User: How does this starting antibody Fv sit on its target, the ATP-dependent Clp protease adapter protein ClpS?

Target: MATRIPKTPSTPPAQKPAGDDGDSVVLERRPQKTAPPQMYQVVMLNDDYTPMEFVIVVLQEYFNKDRETATQIMLKIHLDGRGVCGVYSRDLAATKVNQVMEAAHQAGHPLQCVSEPIA

Starting design: VH: QVQLQQSGPRLVRPSQTLSLTCAISGDSISSSGRPWSWIRQSPSRGLEWLGRTVVGYSSGNYYAVSVKSRITVNPDTSRNQFTLQLNSVTPEDTALYYCARDVSRRMSDPYFDYWGQGTLVTVSS VL: QSALTQPASVSGSPGQSITISCTGTSSVIGGFGFVSWYQQHPDKAPKVLLYDVSKRPSGVSSRFSGSKSGNTASLTISGLQAEDQADYHCSSYSIREGDVFGGGTKLTVL

Co-folded model of the target and the binder:
């Protein structure tokens, strides 16, 4: 009998099921080969030209912030040079960055937005 | 040169809707995320900011708490103008109404650099 | 009542300096630090004199200056002239209320 057995043992442990909008804690298993997905924060950076109101409106439109929270994040960007807009999975964070950068480009503002892994 | 020209009725009955229009020349209402505001002035309350609009965003309208249940500010990009609609008016809404260009240069203090001529609206029973 | 408090009136003689105060809370002036000042002559729209506490738009005389300390902003008019007789309004920004104005100060030039 030939002894060439495939040697690629790759068995992810049971993943938590997708498909509910609540907690999946009920299906908790001890992951053997998986860790929680890497999360990313989306950060806006200060500049001398982008209007305050544009930043607030973008935070409301694309990050679902209420006006008061959006204004507080805008103030943090202004005072500290940067502010966290939200925390998302990798692909959603990249989507949010692209939405902000496209909006800024169309409006002619130099606003910069990045995603960063959370440690 | 930027000019803001107001129009609309000067007498409104209680419970009706106050409607004013601000026509813009020398600038575009759609300019680069620029906000456009309505402000009123009365002897009892002084100057009172009512609301603003930024064209192009569903979150572009922001209204003062005191009027937010009754106010709408509508841009009209084809006519380069914006309107104030204030519903269910009372004599307390009697005031001199202004439209204004809202300047927000950099992440610094906004201010109103161009104002309409003012429209005195009387709400009388 | 306004979130920003100004004296109802001030007066001065030509050539003098006068100061108009504008006091708010930490959530208005002390928090953001955004302060603007407007001059309004009778039957005219307000005209901006200062923004960002002390910055003057092009065309505004250097006789107008501004400062802030704690929750109080000040407009100073030096070399007072008859045409300075007007109403003066301060303005700031509130997270909860948006743009806010003081009650206004009538300046009389004696």
């Amino acid at each position: 009998m030939a002894t060439r057995i495939p040697k690629t043992p790759s068995t992810p442990p049971a993943q938590k099921p997708a498909g509910d909008d609540g907690d999946s804690v009920v299906l908790e298993r001890r992951p053997q080969k998986t860790a929680p997905p890497q999360m990313y924060q989306v950060v806006m950076l200060n500049d001398d030209y982008t209007p305050m109101e544009f930043v607030i409106v973008v935070l409301q439109e694309y990050f679902n912030k209420d006006r008061e929270t959006a204004t507080q994040i805008m103030l943090k960007i202004h005072l500290d040079g940067r502010g966290v807009c939200g925390v998302y999975s990798r692909d959603l964070a990249a989507t949010k960055v692209n939405q902000v950068m496209e909006a800024a480009h169309q409006a002619g503002h130099p606003l910069q937005c990045v995603s960063e892994p959370i440690a | 040169q930027v000019q803001l020209q107001q129009s609309g009725p000067r007498l409104v009955r209680p419970s009706q809707t106050l409607s004013l229009t601000c026509a813009i020349s020398g600038d575009s209402i759609s300019s680069s995320g620029r906000p456009w505001s309505w402000i009123r002035q009365s002897p009892s309350r002084g100057l009172e900011w009512l609301g603003r609009t930024v064209v192009g965003y569903s979150s572009g309208n922001y209204y003062a708490v005191s009027v937010k249940s009754r106010i709408t500010v509508n841009p009209d990009t084809s006519r380069n103008q914006f309107t104030l609609q204030l519903n269910s008016v009372t004599p307390e809404d009697t005031a001199l109404y202004y439209c204004a260009r809202d300047v927000s240069r950099r992440m610094s203090d906004p201010y109103f650099d161009y104002w309409g001529q003012g429209t005195l609206v009387t709400v009388s029973s | 009542q306004s979130a920003l408090t100004q004296p109802a009136s001030v007066s001065g003689s030509p050539g003098q300096s006068i100061t108009i105060s504008c006091t708010g809370t930490s959530s208005v002036i002390g928090g953001f630090g955004f302060v603007s000042w407007y001059q309004q002559h009778p039957d005219k729209a307000p005209k901006v004199l200062l923004y960002d506490v002390s910055k003057r738009p092009s065309g505004v005389s250097s006789r107008f200056s501004g400062s802030k300390s704690g929750n109080t902003a000040s407009l100073t008019i030096s070399g007072l002239q008859a045409e300075d007789q007007a109403d003066y309004h301060c303005s700031s920004y509130s997270i909860r209320e948006g743009d806010v104005f003081g009650g206004g100060t009538k300046l009389t030039v004696l």

Advisor: The structures and binding outcomes here all come from computation, not measurement. Numbering is sequential along each chain; antibody residues are marked heavy or light, and the rest are the target's.

In CDR-H2, heavy Tyr57 lies against Phe54, Val57 and Glu61, while heavy Ser58 and heavy Ser59 hydrogen-bond to Glu61. In CDR-H3, heavy Met107 rests on Thr50, Val55 and Ile77. Heavy Pro110, light Phe34 and light Tyr93 surround the target's Met52.

User: Heavy Pro35 rests on Glu53. I'm curious whether heavy P35W leaves the target bound more firmly.

Advisor: No, less firmly, by prediction. No reliable pose emerges, so crowding by the bulky tryptophan is only a guess.

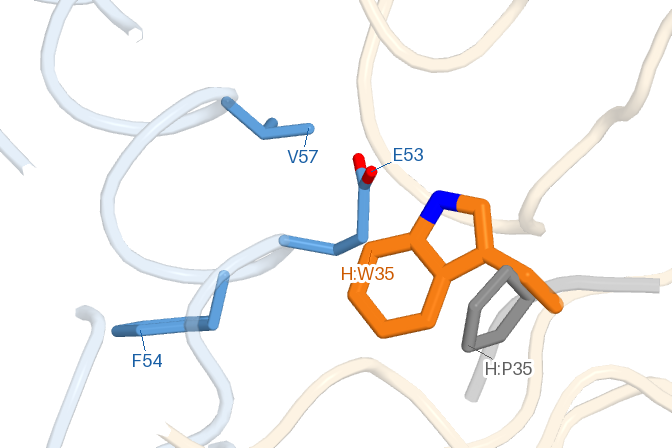
Heavy P35W near Glu53, Phe54 and Val57, with the old side chain gray, the new one orange and target residues blue. These views use one predicted model apiece and draw its polar contacts as dashes; the text goes by what most predictions agree on, which may be fewer bonds.

User: Heavy Ser58 bonds to Glu61, heavy Gly60 grazes Val57, and heavy Ser104 hydrogen-bonds to the Met52 backbone. Would heavy S58R, G60M and S104V together tighten or loosen the grip?

Advisor: Loosen it greatly, the prediction says. With three edits and an uncertain pose, this candidate cannot single out a cause.

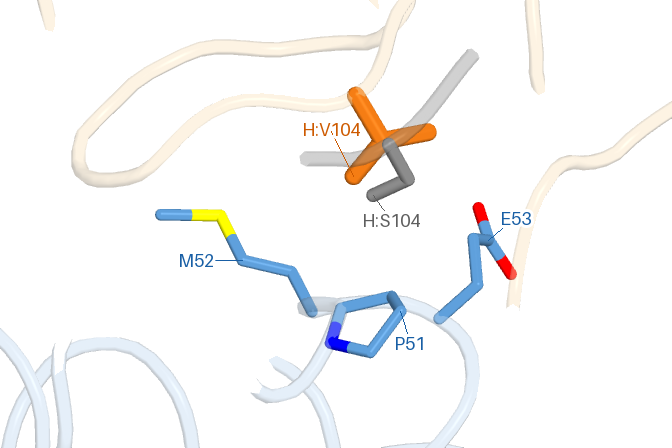
Heavy S104V beside Pro51, Met52 and Glu53.

User: Heavy Arg106 leans on Asp48. Rank heavy R106G against the parent sequence, the best so far: which binds more strongly?

Advisor: The candidate is predicted to be far stronger, and becomes the parent sequence. The glycine backbone hydrogen-bonds to the backbones of Asp48 and Met52, though heavy Ser32 loses its bond to Ala107. Glycine's flexibility probably lets the loop settle closer, which seems worth more than a positive charge beside Asp48.

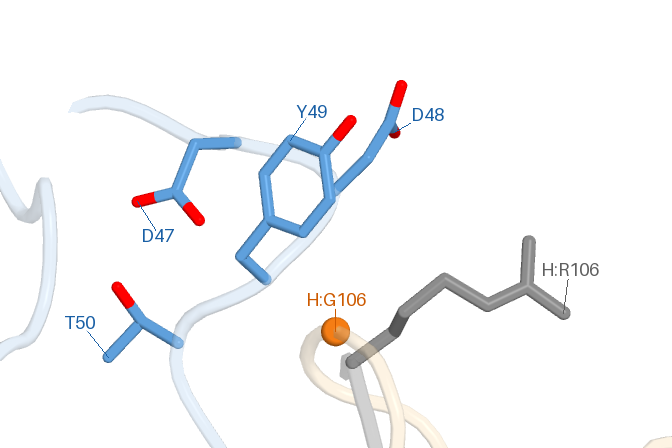
Heavy R106G beside Asp47, Asp48, Tyr49 and Thr50.

User: Heavy Tyr57 now touches Val57 and Glu61. Is binding gained or reduced with heavy Y57N?

Advisor: Predicted binding is sharply reduced, with no dependable pose. Small, polar asparagine probably cannot cover the helix as the aromatic ring does.

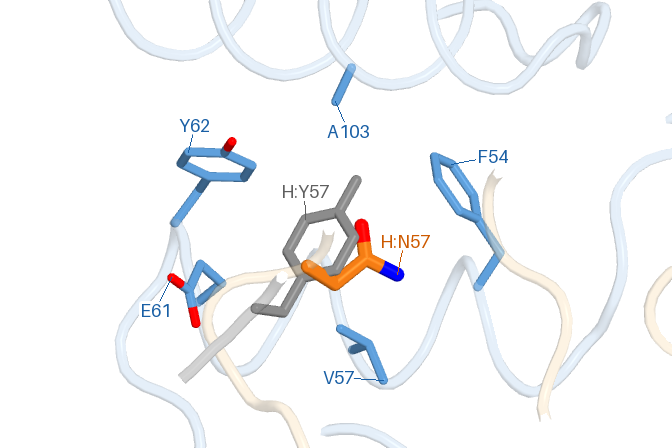
Heavy Y57N laid onto the earlier pose, near Phe54, Val57 and Glu61.

User: Heavy Ser32 touches Ala107, heavy Ser58 bonds to Glu61, and heavy Ser108 skims Met52. Suppose someone swaps in heavy S32R, S58G and S108Y. Is that an upgrade?

Advisor: No, a large predicted downgrade. The antibody cannot be placed with confidence, so contacts offer no explanation.

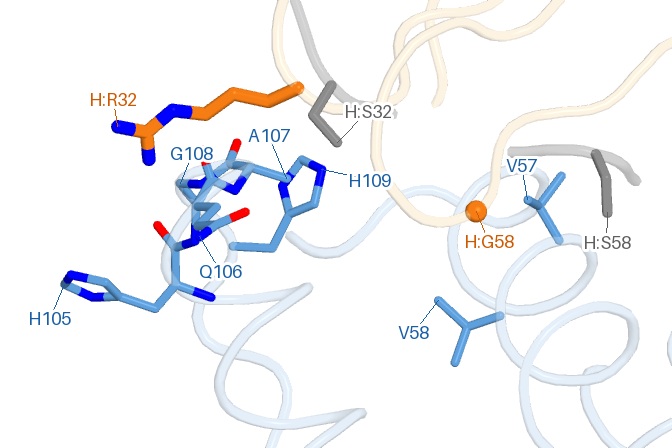
Heavy S32R and S58G laid onto the earlier pose, near Val57, Ala107 and His109.

User: Heavy Ser58 holds Glu61 through both backbone and side chain. Is the heavy S58V candidate a stronger binder than the parent sequence?

Advisor: No, it is predicted to be much weaker, and its pose is unresolved. Valine branches close to the backbone and may distort the turn facing Glu61, so the missing hydroxyl need not be the cause.

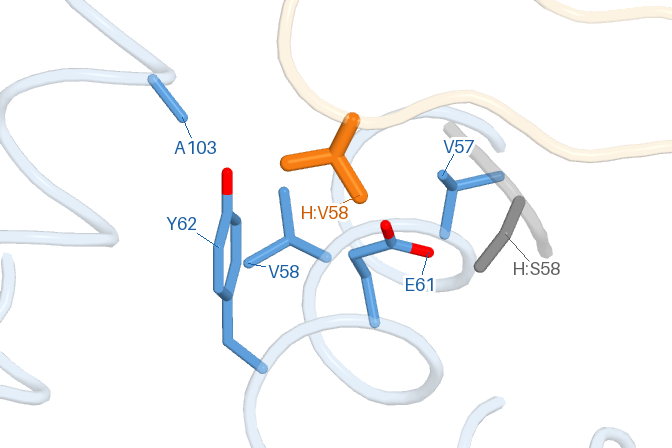
Heavy S58V laid onto the earlier pose, near Val57, Val58 and Glu61.

User: Heavy Met107 now nestles among Asn46, Val55, Met74, Ile77 and His78, with a backbone bond to Thr50. Does heavy M107Q leave the target bound more firmly?

Advisor: No, less firmly in the model. Glutamine finds no lasting contact, and heavy Gly106 loses its bond to Met52. Heavy Tyr57 gains Phe54 and light Arg96 forms a salt bridge with Glu68, without making up the difference. A polar amide probably suits this largely hydrophobic pocket poorly.

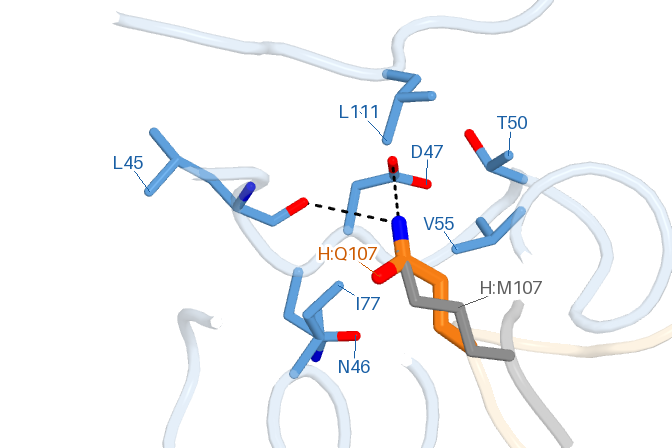
Heavy M107Q among Asn46, Thr50, Val55 and Ile77.

User: Heavy Pro35 touches Glu53, heavy Arg52 forms a salt bridge with it near Arg67, and heavy Asp109 grazes Met52. Would heavy P35H, R52H and D109Y tighten or loosen the grip?

Advisor: Loosen it, as modelled. Heavy His35 touches Met52 and hydrogen-bonds to Glu53, and heavy Tyr109 reaches Leu75. However, the salt bridge disappears, and heavy Tyr57 and heavy Ser58 let go of Glu61. Those losses may outweigh the gains, though no edit is isolated.

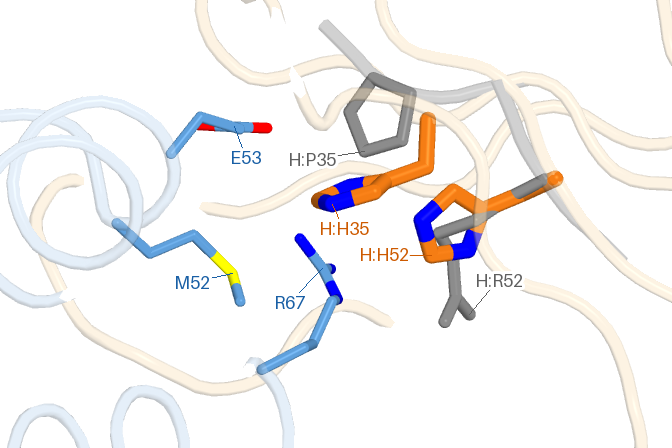
Heavy P35H and R52H near Met52, Glu53 and Arg67, with the old binder laid onto the new pose.

User: Light Arg96 only brushes Glu68. How does light R96K rank against the parent sequence?

Advisor: The candidate appears stronger in the prediction, and the edit carries forward. Lysine settles against Glu68 and heavy Ser32 regains its bond to Ala107, while light Phe34 leaves His78. The slimmer positive side chain may fit better beside the glutamate.

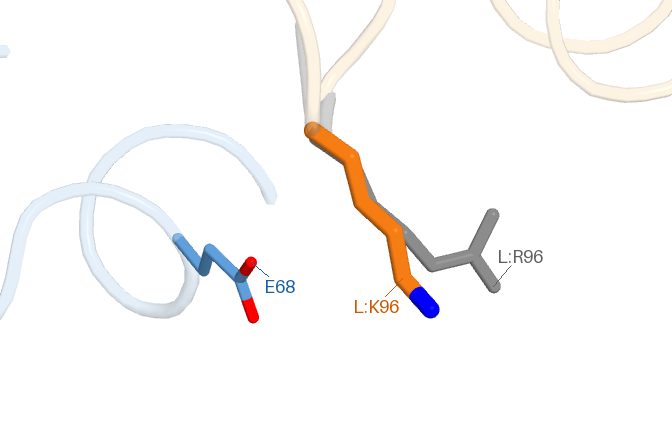
Light R96K beside Glu68.

User: Heavy Arg52 pairs with Glu53, heavy Ser59 touches Gln60 and bonds to Glu61, and heavy Ser108 meets His78. Is binding gained or reduced with heavy R52G, S59Y and S108D?

Advisor: Greatly reduced, by prediction. The salt bridge goes, heavy Tyr59 keeps only Gln60, and heavy Asp108 brings a negative charge near Asp48. Heavy Ser104 also loses its bond to Met52. Any of these could contribute.

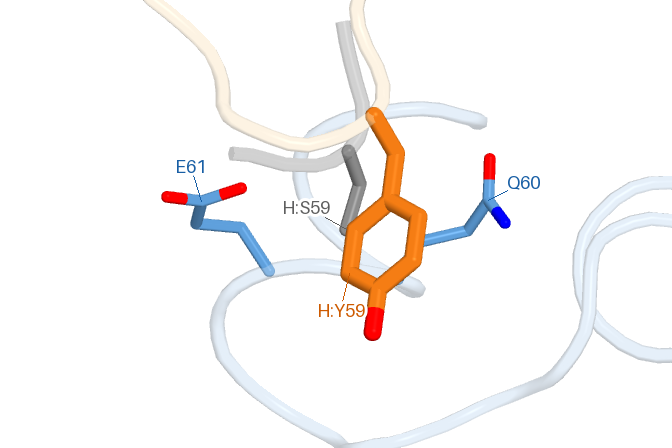
Heavy S59Y beside Gln60 and Glu61.

User: Heavy Pro35 rests on Glu53, heavy Val54 scarcely reaches Glu53 and Val57, and heavy Ser58 bonds to Glu61. Would swapping in heavy P35A, V54L and S58R be an upgrade?

Advisor: Yes, a predicted upgrade, and all three join the parent sequence. Heavy Leu54 lies against Glu53 and Val57, heavy Ala35 just grazes Glu53, and heavy Arg58 keeps the backbone bond to Glu61. Light Tyr93 gains Thr71, while heavy Ser32 loses its bond to His109. Leucine's longer reach may fill a gap, but the credit belongs to the set.

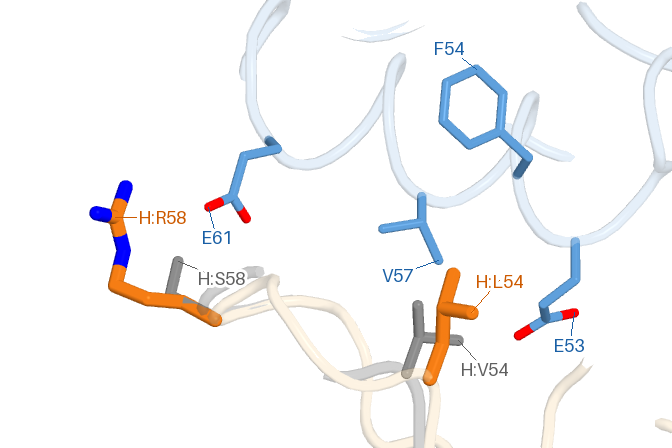
Heavy V54L and S58R near Glu53, Val57 and Glu61.

User: Heavy Tyr57 covers Phe54, Val57 and Glu61. Is the heavy Y57T candidate a stronger binder?

Advisor: No, it is computed to be far weaker, with no trustworthy pose. Threonine retains a hydroxyl but is probably too short to span that patch.

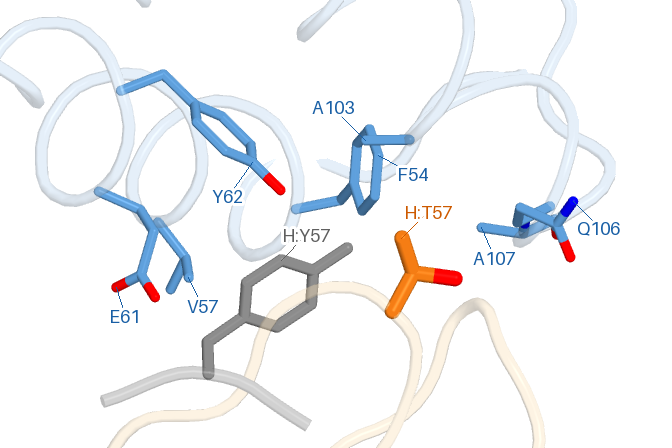
Heavy Y57T laid onto the earlier pose, near Phe54, Val57 and Glu61.

User: I'm curious whether heavy Y57E, replacing the same ring on that patch, holds the target more firmly.

Advisor: No, far less firmly, as predicted. The pose changes, and glutamate makes no stable contact. Repulsion from Glu61 may contribute, but losing the ring is what all three replacements share.

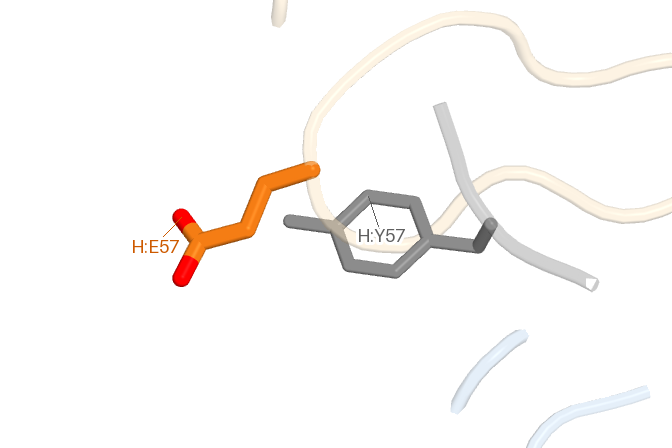
Heavy Y57E, with the old binder laid onto the new pose.

User: Light Ile95 lies along Glu68 and Gln72. Would light I95R tighten or loosen the grip?

Advisor: It is expected to loosen it. Arginine still touches Glu68, but forms no salt bridge and loses Gln72. Compact packing seems to matter more here than opposite charge.

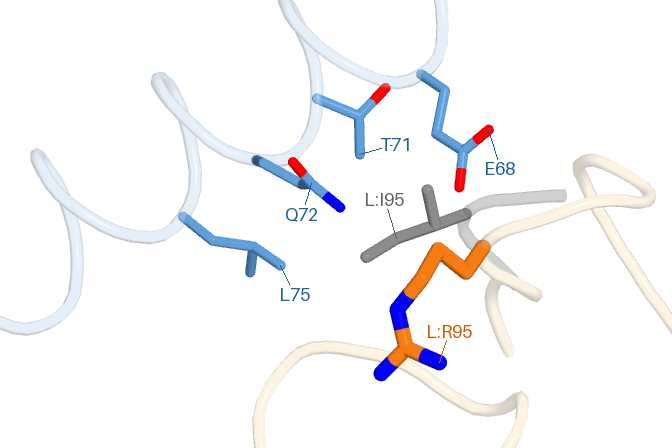
Light I95R near Glu68, Thr71, Gln72 and Leu75.

User: Heavy Ser104 touches Pro51 and hydrogen-bonds to the Met52 backbone. Which binds more strongly, heavy S104V alone or the parent sequence?

Advisor: The parent sequence, by a wide predicted margin. Valine keeps the Pro51 contact but has no hydroxyl for the bond, and heavy Met107 slips off Met74. That bond probably helps seat CDR-H3.

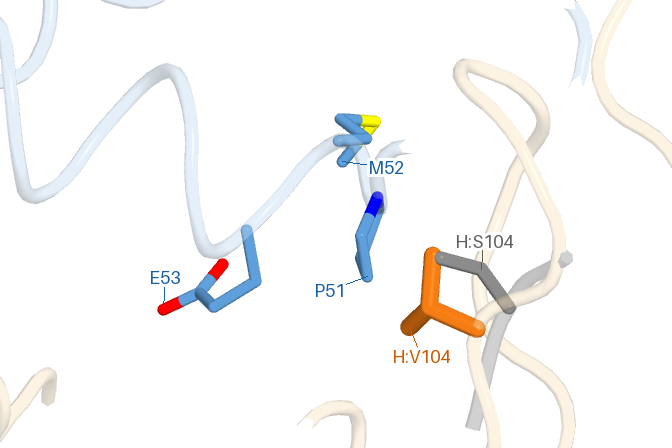
Heavy S104V beside Pro51, Met52 and Glu53.

User: Which design ranks best overall?

Advisor: The one carrying heavy P35A, V54L, S58R and R106G with light R96K. It is predicted to bind far better than the start, with a confidently modelled interface.

Its sequence: VH: QVQLQQSGPRLVRPSQTLSLTCAISGDSISSSGRAWSWIRQSPSRGLEWLGRTLVGYRSGNYYAVSVKSRITVNPDTSRNQFTLQLNSVTPEDTALYYCARDVSRGMSDPYFDYWGQGTLVTVSS VL: QSALTQPASVSGSPGQSITISCTGTSSVIGGFGFVSWYQQHPDKAPKVLLYDVSKRPSGVSSRFSGSKSGNTASLTISGLQAEDQADYHCSSYSIKEGDVFGGGTKLTVL

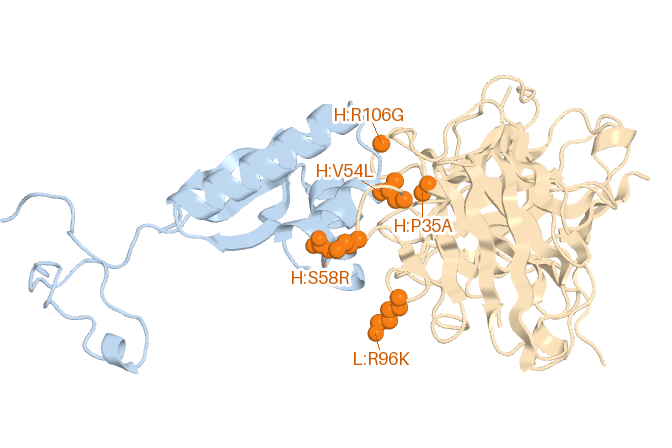
The whole final complex, with the target pale blue, the binder pale orange and side chains that differ from the start as orange spheres.

User: What does this target want from a binder?

Advisor: The predictions favor a CDR-H3 that hydrogen-bonds to the target backbone from Tyr49 to Met52, with serine at heavy 104, glycine at heavy 106, and a hydrophobic methionine at heavy 107 reaching Val55, Met74 and Ile77. Along the neighboring helix, they favor the aromatic ring of heavy Tyr57 and hydrogen bonds to Glu61 from heavy 58 and 59. Support for heavy Leu54 and the heavy Arg52 salt bridge comes only from combined edits. Light-chain aromatics cover Met52 and Leu75, with isoleucine preferred at light 95 and lysine at light 96.

They disfavor tryptophan at heavy 35, valine at heavy 58 or 104, a polar amide at heavy 107, and removing the ring at heavy 57. Nor is a nearby acidic residue reason enough for arginine: at heavy 106, light 95 and light 96, a smaller residue is predicted to bind better.